The surface this nanobody covers on acyl carrier protein from Pseudomonadota is a mostly helical patch of isoleucine, valine and leucine side chains, edged with acidic residues.

Target: MNSASDRYLQQLSALLKDFTQDWDSATDEPITRETRLFADLSFESIDIIQLIVAIQEEVVKRNVPFDSLLMKEGRYVDDLSVGQIADHLAAQAG

Starting binder: DVQLVESGGGLVQPGGSLRLSCAASGRSFSDQVFGWFRQAPGKAREFVVAIDESGKTKDAVSLEGRFTISRDNAKNTVYLQINSLRPEDTAVYYCASLDIYRDPSTGELVIAMYWGQGTLVTVSS

The two are predicted to dock like this:
Amino acid sequence: MNSASDRYLQQLSALLKDFTQDWDSATDEPITRETRLFADLSFESIDIIQLIVAIQEEVVKRNVPFDSLLMKEGRYVDDLSVGQIADHLAAQAG
Amino acid sequence: DVQLVESGGGLVQPGGSLRLSCAASGRSFSDQVFGWFRQAPGKAREFVVAIDESGKTKDAVSLEGRFTISRDNAKNTVYLQINSLRPEDTAVYYCASLDIYRDPSTGELVIAMYWGQGTLVTVSS
């Protein structure tokens, strides 16, 4: 269990609830590690650029590279889960 | 690889207007999402407005529609039109791009983000 990742998950969950609160797809369902940005939260590509910067300015308060997020460990992913983002942030802090 | 160069910043009076440009080079311009962000001295970088591949835009609600993004795919250039300038709009303005594509060999989503160096806008009374 990565406690830094769990703390980032909590921060990301709060950010994402605020980020999506006015969306037609907004829901009271909890955000979990398995929640996916495109499939579950109805993100569009335009939303990703805003989210990345919001994370850097509000969660970690520094620039964090995201260009390698989907290429981690030599594989591409089809979507981004909140857990993957939390793990990425925890790895960047260490 | 993408490179972005902002221009058009400068000193303007309150109530004035300014148009910033972001010249892009590298990978296909028409497939990318672009955004404008800004950072005032001592403050966090703040979202201003973004435009996707289809021309759909989203802006920060707090900016009251004073900031309009556009793109010219023929010139590989993104613009930010700033109207009704206020002293609190003083900041370094950054162009950013997000290249989201499906890797043709694996079928997986790839996300790459690039930043310009910024252009300073100063609004003084």
């Amino acid at each position: 269990m990565n406690s830094a990742s769990d703390r980032y998950l909590q921060q990301l969950s709060a950010l994402l609830k605020d980020f999506t609160q006015d969306w037609d797809s907004a829901t009271d369902e909890p955000i979990t590690r398995e929640t996916r940005l495109f499939a579950d939260l109805s993100f569009e590509s335009i939303d990703i650029i805003q989210l990345i910067v919001a994370i850097q300015e509000e969660v970690v308060k520094r620039n964090v590279p995201f260009d390698s997020l989907l290429m981690k460990e030599g594989r591409y992913v089809d979507d981004l889960s909140v857990g993957q983002i939390a793990d990425h942030l925890a790895a960047q802090a260490g | 690889d993408v490179q972005l160069v902002e221009s058009g910043g400068g000193l303007v009076q309150p109530g004035g207007s300014l148009r910033l440009s972001c010249a892009a080079s590298g990978r296909s311009f028409s497939d990318q999402v672009f955004g404008w962000f800004r950072q005032a001295p001592g403050k966090a970088r703040e979202f201003v407005v973004a435009i996707d591949e289809s021309g759909k835009t989203k802006d920060a609600v707090s900016l009251e529609g004073r900031f309009t993004i556009s793109r010219d795919n023929a010139k590989n250039t993104v613009y930010l039109q700033i109207n009704s300038l206020r002293p609190e709009d003083t900041a370094v303005y950054y162009c950013a791009s997000l290249d989201i594509y499906r890797d043709p060999s694996t079928g997986e989503l790839v996300i790459a983000m690039y930043w310009g160096q910024g252009t300073l806008v100063t609004v003084s009374s």

Numbering runs sequentially along each chain, not by an antibody scheme. Nothing here is measured in a lab: both the structures and the outcomes are computed predictions.

At the start, the binder's Val33, Phe37, Leu98, Met113 and Trp115 gather around the target's Ile49 and Val53. CDR2 covers target Ile46 and the acids beside it, while CDR3 reaches target Leu70.

The first mutant is D52H+E53T, in CDR2, where Asp52 rests on target Ile46 and Glu53 hydrogen-bonds to target Ser45. It likely ranks below the running best, which is still the starting binder. No reliable pose emerges, so the cause cannot be traced to either substitution.

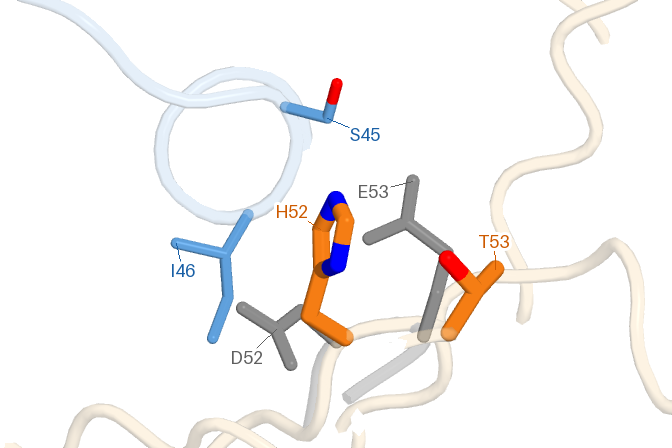
D52H+E53T beside target Ser45 and Ile46, with old side chains in gray, new ones in orange and target residues in blue. These views use one predicted model apiece and draw its polar contacts as dashes; the text follows the consensus of the predictions, so the two can differ.

G35S+L98F changes CDR1's Gly35, which grazes target Ile49, and CDR3's Leu98, which sits against target Ile48 and Ile49. The complex is predicted to be weaker than the running best. Its pose is uncertain, though adding bulk on two sides of Ile49 could crowd it.

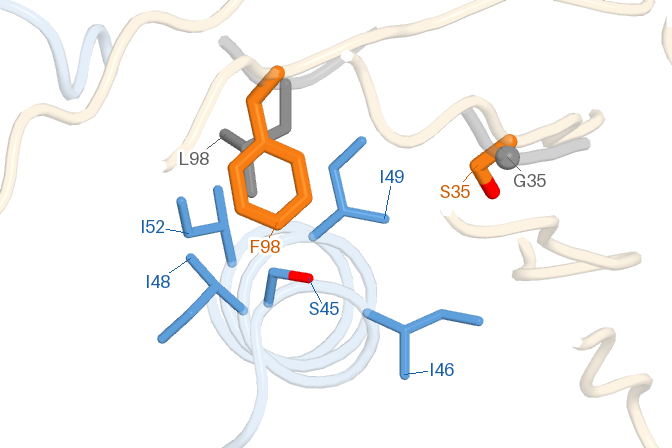
G35S+L98F with target Ile46, Ile48, Ile49 and Ile52.

In F34V+A112Q, Phe34 only brushes target Ile49, and Ala112 has no lasting partner. Predicted affinity is preserved, and the running best stays. Val34 still brushes Ile49, Gln112 grazes target Asp67, and binder Ile111 leaves target Leu70. Both substituted positions seem peripheral.

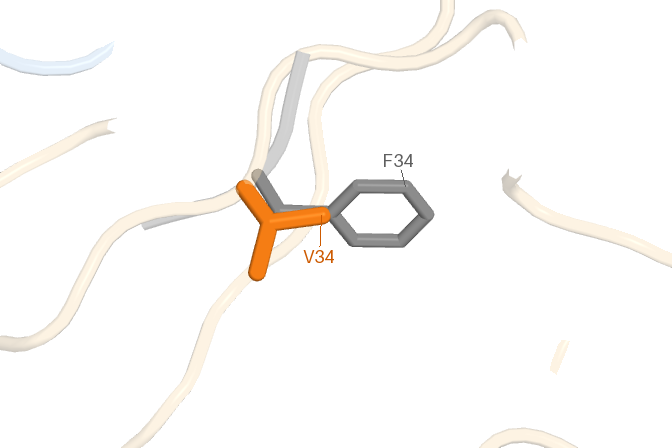
F34V, with no target residue close enough to draw.

E53P+L98F replaces the hydrogen-bond partner of target Ser45 and the leucine against target Ile48 and Ile49. The expected effect is to reduce binding, and there is no dependable pose to inspect. Proline could distort CDR2, or phenylalanine could fit poorly.

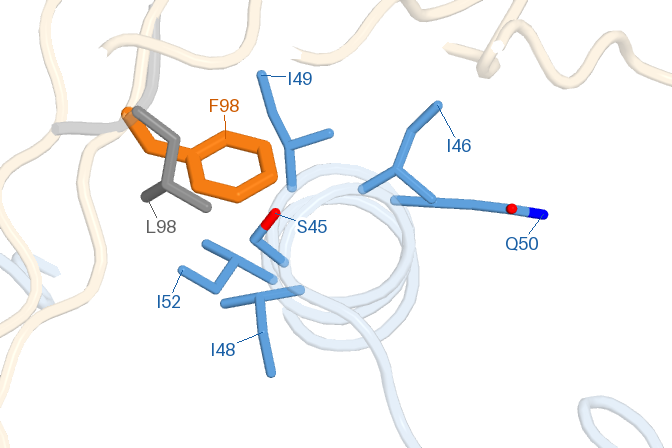
L98F laid onto the earlier design's pose, near target Ile48, Ile49 and Ile52.

L109D+M113L alters CDR3, where Leu109 contacts target Leu70 and Met113 contacts target Ile49 and Ile52. Predicted affinity goes up, and this mutant becomes the running best. The pose shifts: Asp109 lies along target Met71, Lys72 and Glu73, hydrogen-bonding to the backbone of Glu73 and Gly74, while Leu113 covers target Ile49 and Val53. Binder Lys58, Val61 and Leu98 pick up target Trp23, Asp22 and Ile52 respectively, although binder Phe37 leaves Ile49. A polar group on the loop and a branched hydrocarbon on the helix plausibly suit their surroundings, but their contributions cannot be separated.

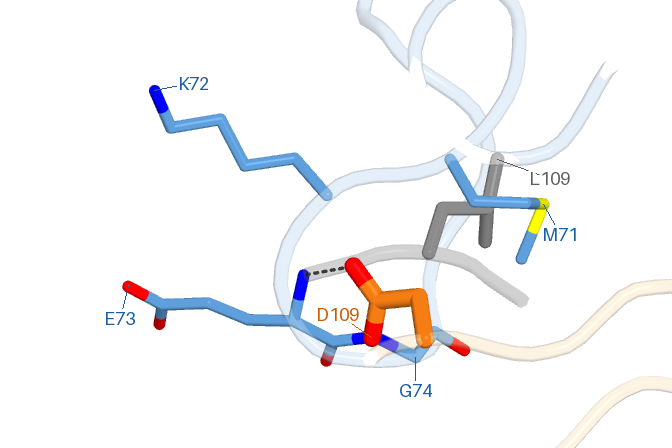
L109D, with the old binder laid onto the new pose, beside target Met71, Lys72, Glu73 and Gly74.

F34L+I111R+L113V changes the marginal Phe34, the Leu113 on target Ile49 and Val53, and Ile111, which touches target Asp67, Leu70 and Met71 and makes a backbone hydrogen bond to Asp67. Modelled binding is severely impaired. Arg111 keeps only Leu70, Val113 touches target Ile52 in place of leucine's partners, and Leu34 has no steady contact. A charge on a greasy patch and a shorter side chain at 113 may both cost packing.

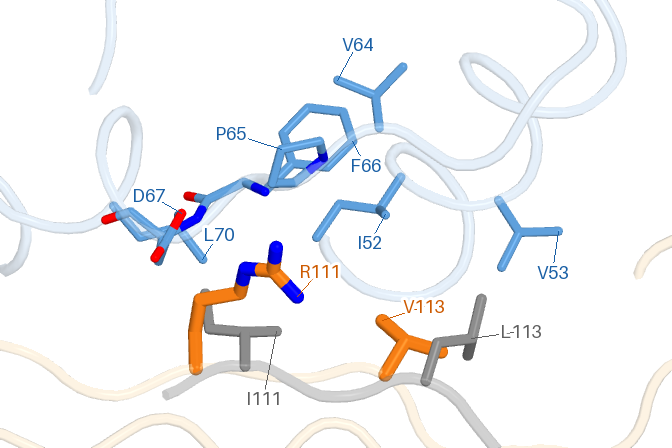
I111R+L113V with target Ile52, Val53, Asp67 and Leu70.

D52S+D109P replaces the aspartate on target Ile46 and the one bonded to the target's Glu73 and Gly74 backbone. The mutant likely ranks below the running best. Ser52 still meets Ile46, but Pro109 retains only target Met71, and binder Ala50 and Ile100 lose Ile46 and Met71 respectively. Proline cannot make aspartate's hydrogen bonds and may also bend the loop unfavorably.

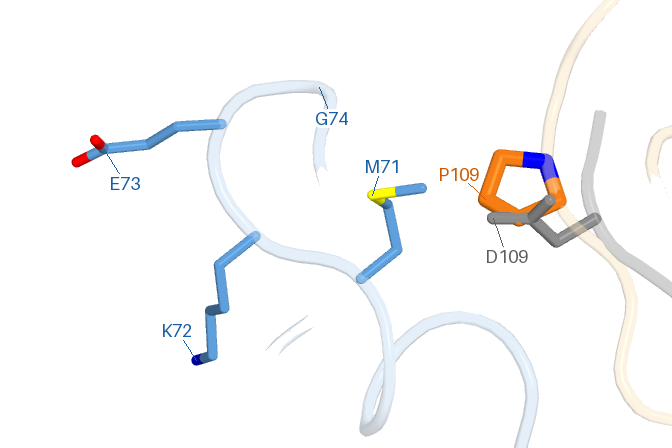
D109P beside target Met71, Lys72, Glu73 and Gly74.

In K58R+I111V, CDR2's Lys58 starts against target Trp23 and Ile46 with a salt bridge to Asp47, and Ile111 against target Asp67, Leu70 and Met71. The complex is predicted to be tighter, and the pair is carried into the running best. Arg58 bridges to both Glu44 and Asp47 of the target while staying on Ile46. Val111 trades Met71 for target Phe66 and keeps the backbone bond to Asp67. Arginine's broad charged group may be well suited to spanning neighboring acids, though valine could also contribute.

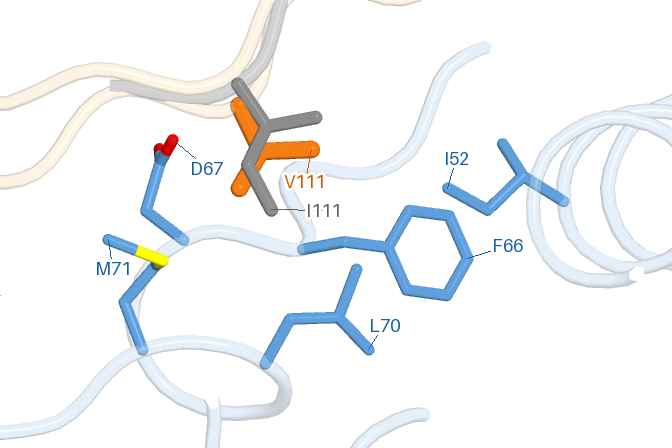
I111V among target Phe66, Asp67, Leu70 and Met71.

V33I+L98F enlarges Val33, on target Ile49, and Leu98, now on target Ile48, Ile49 and Ile52. Computed affinity slips. Ile33 keeps the same partner, and Phe98 adds target Leu70 to those of leucine. The contacts show no loss, so any problem may lie in how the rigid ring fits.

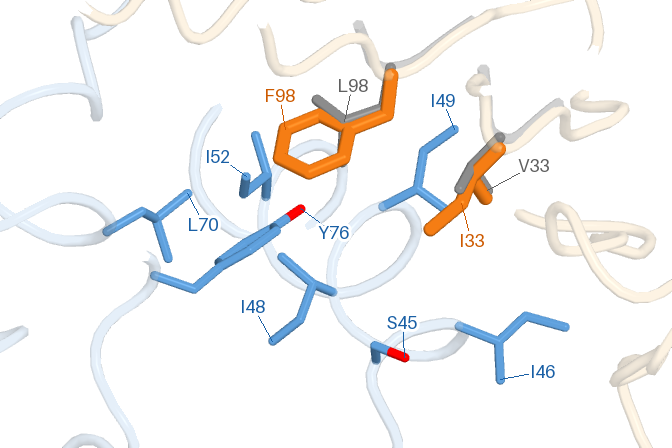
V33I+L98F with target Ile48, Ile49, Ile52 and Leu70.

D31E+L98F pairs the same substitution on target Ile48, Ile49 and Ile52 with one at CDR1's Asp31, which has no steady contact. This is expected to reduce binding. Glu31 stays clear of the target and Phe98 again reaches Leu70, making the phenylalanine the likelier cause.

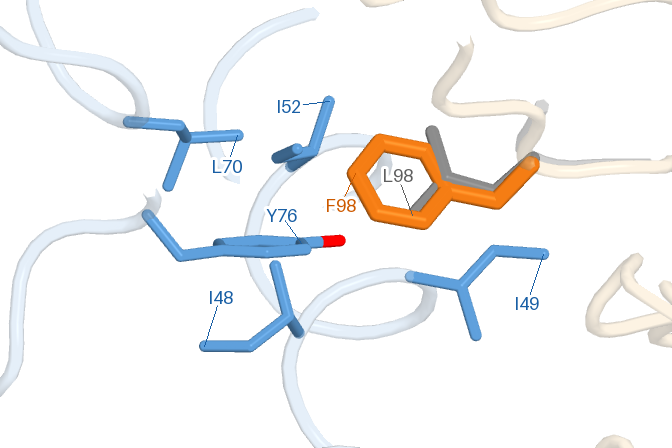
L98F with target Ile48, Ile49, Ile52 and Leu70.

D52S+D109P returns on the newer running best, where Asp52 touches target Ile46, and Asp109 touches target Met71 and bonds to the Gly74 backbone. Predicted affinity goes down. Pro109 loses that bond, and although binder Arg102 takes one up with Gly74, Ala50 and Ile100 again lose their partners. Loosened packing in either loop could be responsible.

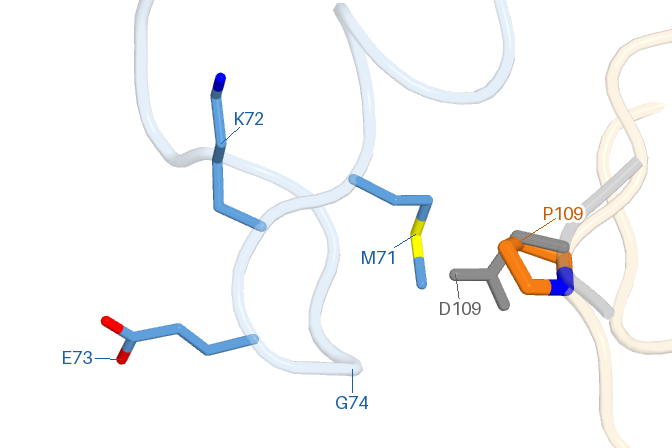
D109P near target Met71, Lys72, Glu73 and Gly74.

D31E+E53W+L98F changes Asp31 and Glu53, neither now in steady contact, along with the leucine on target Ile48, Ile49 and Ile52. Binding is impaired in the prediction. Glu31 and Trp53 find no partner, while Phe98 extends to target Leu70 as before. The ring remains the common suspect, despite touching more of the target.

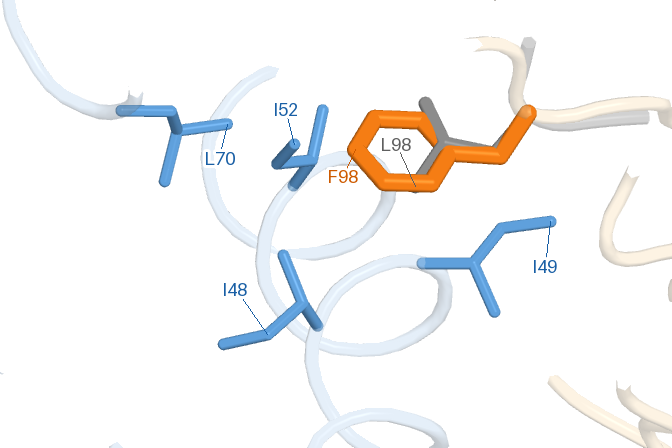
L98F against target Ile48, Ile49, Ile52 and Leu70.

G35M+K56W replaces the glycine grazing target Ile49 and CDR2's Lys56, which forms a salt bridge with target Glu44. The mutant likely ranks far below the running best and has no trustworthy pose. Tryptophan cannot form that salt bridge, and methionine may not fit in the space glycine leaves.

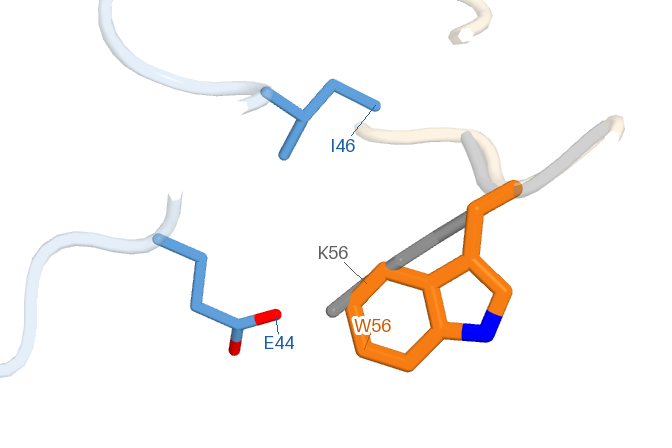
K56W laid onto the earlier design's pose, near target Glu44 and Ile46.

In D31E+D99G+V110S, Asp31 and Asp99 have no steady contacts, and Val110 only skims target Asp67. The complex is predicted to be tighter, and all three substitutions join the running best. Glu31 and Gly99 remain out of contact, and Ser110 skims target Asp67 and Met71. Binder Val111 gains target Tyr76, while Asp109 loses its bond to Gly74 and Leu98 leaves Ile52. The contacts do not clearly explain the gain; glycine may let CDR3 resettle, or removing a negative charge may help against an acidic target.

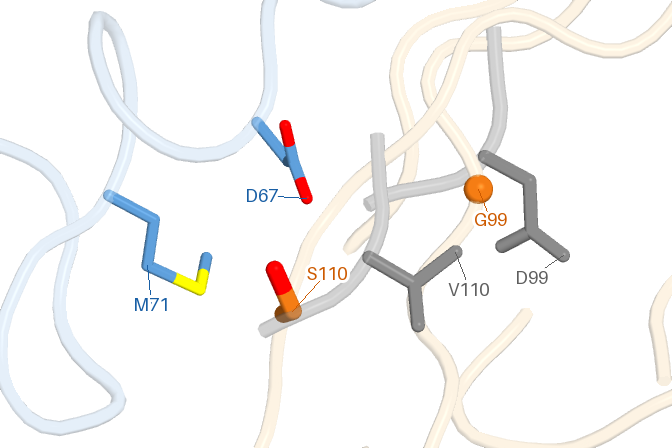
D99G+V110S with target Asp67 and Met71.

V33I+G55D changes the valine on target Ile49 and a CDR2 glycine with no lasting contact. Predicted affinity is preserved, and neither substitution is kept. Ile33 adds target Ser45, and Asp55 has no partner. Isoleucine seems tolerated here, which further implicates Phe98 in the earlier V33I+L98F result.

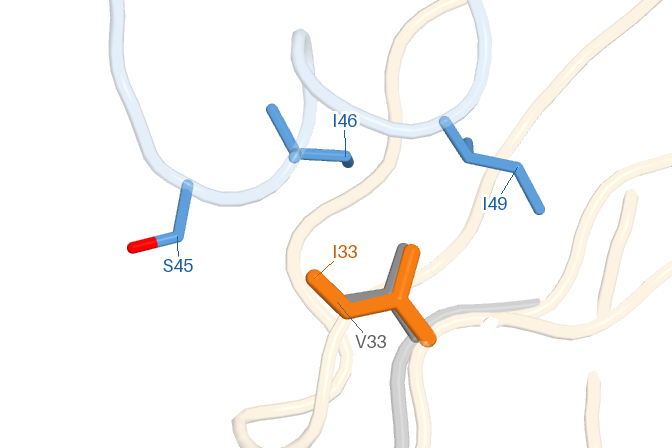
V33I beside target Ser45, Ile46 and Ile49.

D109N+L113E replaces Asp109, by now only grazing target Met71 and Gly74, and Leu113, on target Ile49 and Val53. The modelled effect is to reduce binding sharply. Asn109 sits much as aspartate does, but Glu113 merely brushes target Ile52 and Gln56, and binder Val33 loses Ile49. A carboxylate on this hydrophobic face is the probable cause.

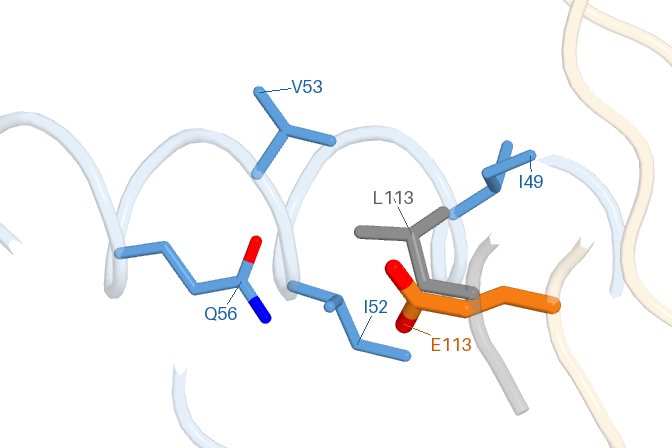
L113E with target Ile49, Ile52, Val53 and Gln56.

D109S+V111F changes the same lightly engaged aspartate and Val111, which lies on target Leu70, Met71 and Tyr76. Computed affinity holds steady, so the running best stays. Ser109 still grazes the loop, and Phe111 also reaches target Ile52, Phe66 and Asp67, while binder Leu113 loses Val53. There appears to be room for a ring at 111, with its extra packing perhaps offset nearby.

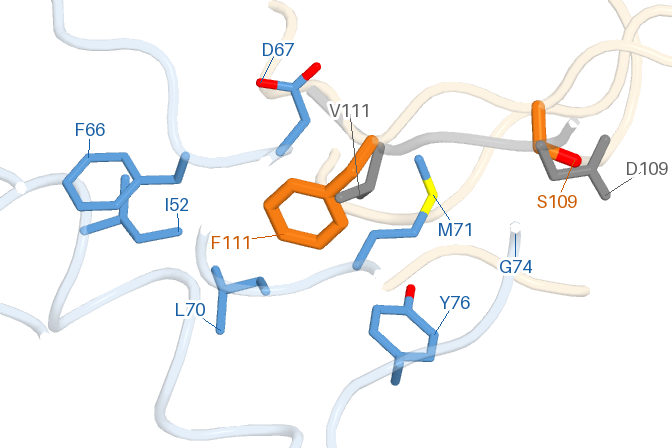
D109S+V111F with target Phe66, Leu70, Met71, Gly74 and Tyr76.

R58S+I100V shortens Arg58, which bridges target Glu44 and Asp47 and touches Ile46, and CDR3's Ile100, on target Tyr76. Predicted binding is greatly impaired. Ser58 keeps Ile46 but loses the salt bridges, whereas Val100 keeps Tyr76 and adds target Met71. The missing positive charge is the more plausible explanation.

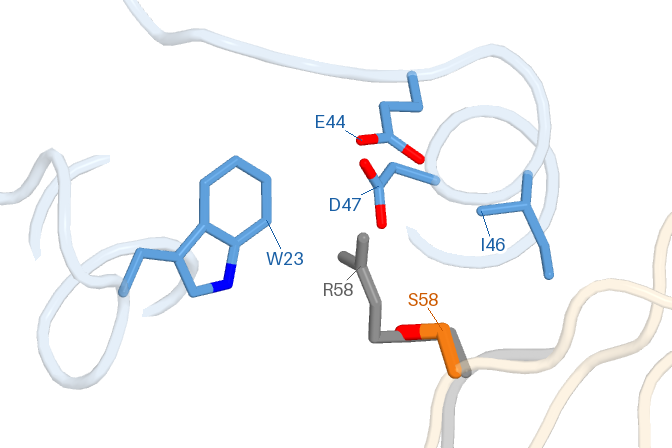
R58S near target Trp23, Glu44, Ile46 and Asp47.

I51E+D52R changes CDR2's Ile51, which skims target Ile46, and Asp52, which rests on it. The mutant likely ranks far below the running best. The pose shifts, with Glu51 still skimming Ile46 and Arg52 moving onto target Glu44. Binder Lys56 loses its salt bridge there, Arg58 leaves Ile46, and Leu98 leaves target Ile48. Arginine may displace the lysine, or glutamate may disturb the fold beneath CDR2.

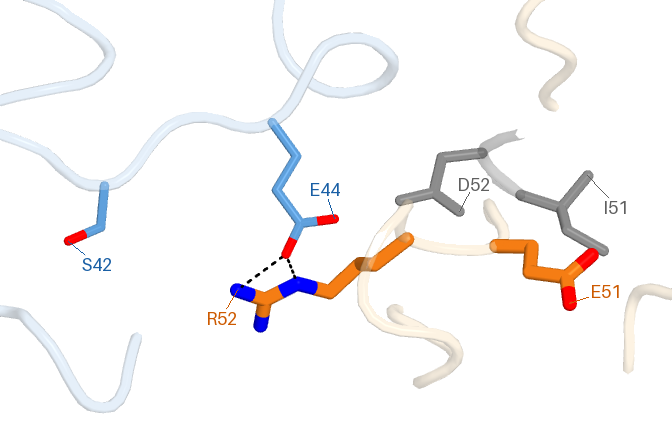
I51E+D52R, with the old binder laid onto the new pose, near target Ser42 and Glu44.

The best design overall is D31E+K58R+D99G+L109D+V110S+I111V+M113L. It is predicted to bind far better than the start, with a confidently modelled interface.

Final binder: DVQLVESGGGLVQPGGSLRLSCAASGRSFSEQVFGWFRQAPGKAREFVVAIDESGKTRDAVSLEGRFTISRDNAKNTVYLQINSLRPEDTAVYYCASLGIYRDPSTGEDSVALYWGQGTLVTVSS

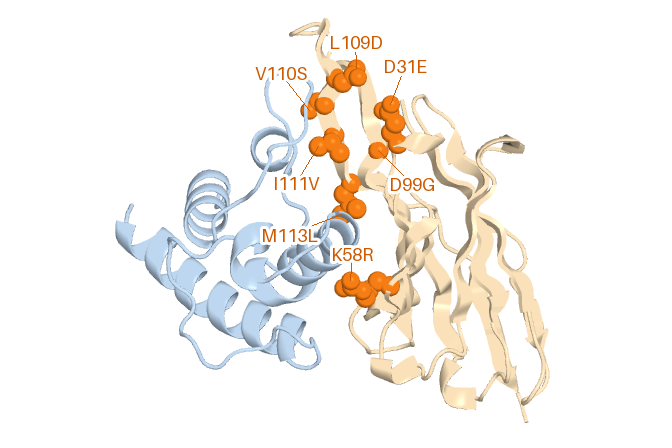
The whole final complex, with the target pale blue, the binder pale orange and side chains that differ from the start as orange spheres.

The predictions favor a hydrophobic center over the target's Ile48, Ile49 and Val53, supplied by binder Val33, Phe37, Leu98, Leu113 and Trp115. Leucine suits 98 and 113. Binder position 111 wants an uncharged, hydrophobic side chain for target Leu70, Met71 and Tyr76, with Ile100 alongside on Tyr76. Around this center they favor positive charges facing the target's acids: Lys56 and Arg58 at Glu44 and Asp47, and Arg45 at Glu57. Binder Ala50 and Asp52 cover target Ile46, Tyr101 hydrogen-bonds to target Asp67, and Glu108 bonds to the target's Gly74 backbone. A small polar residue such as aspartate or serine appears acceptable at 109.

They disfavor phenylalanine at 98, glutamate or valine at 113, arginine at 111, proline at 109, replacing Gly35 or Asp52, and removing the positive charge at 56 or 58. Each of these was tried only alongside other substitutions, so the individual preferences remain inferences.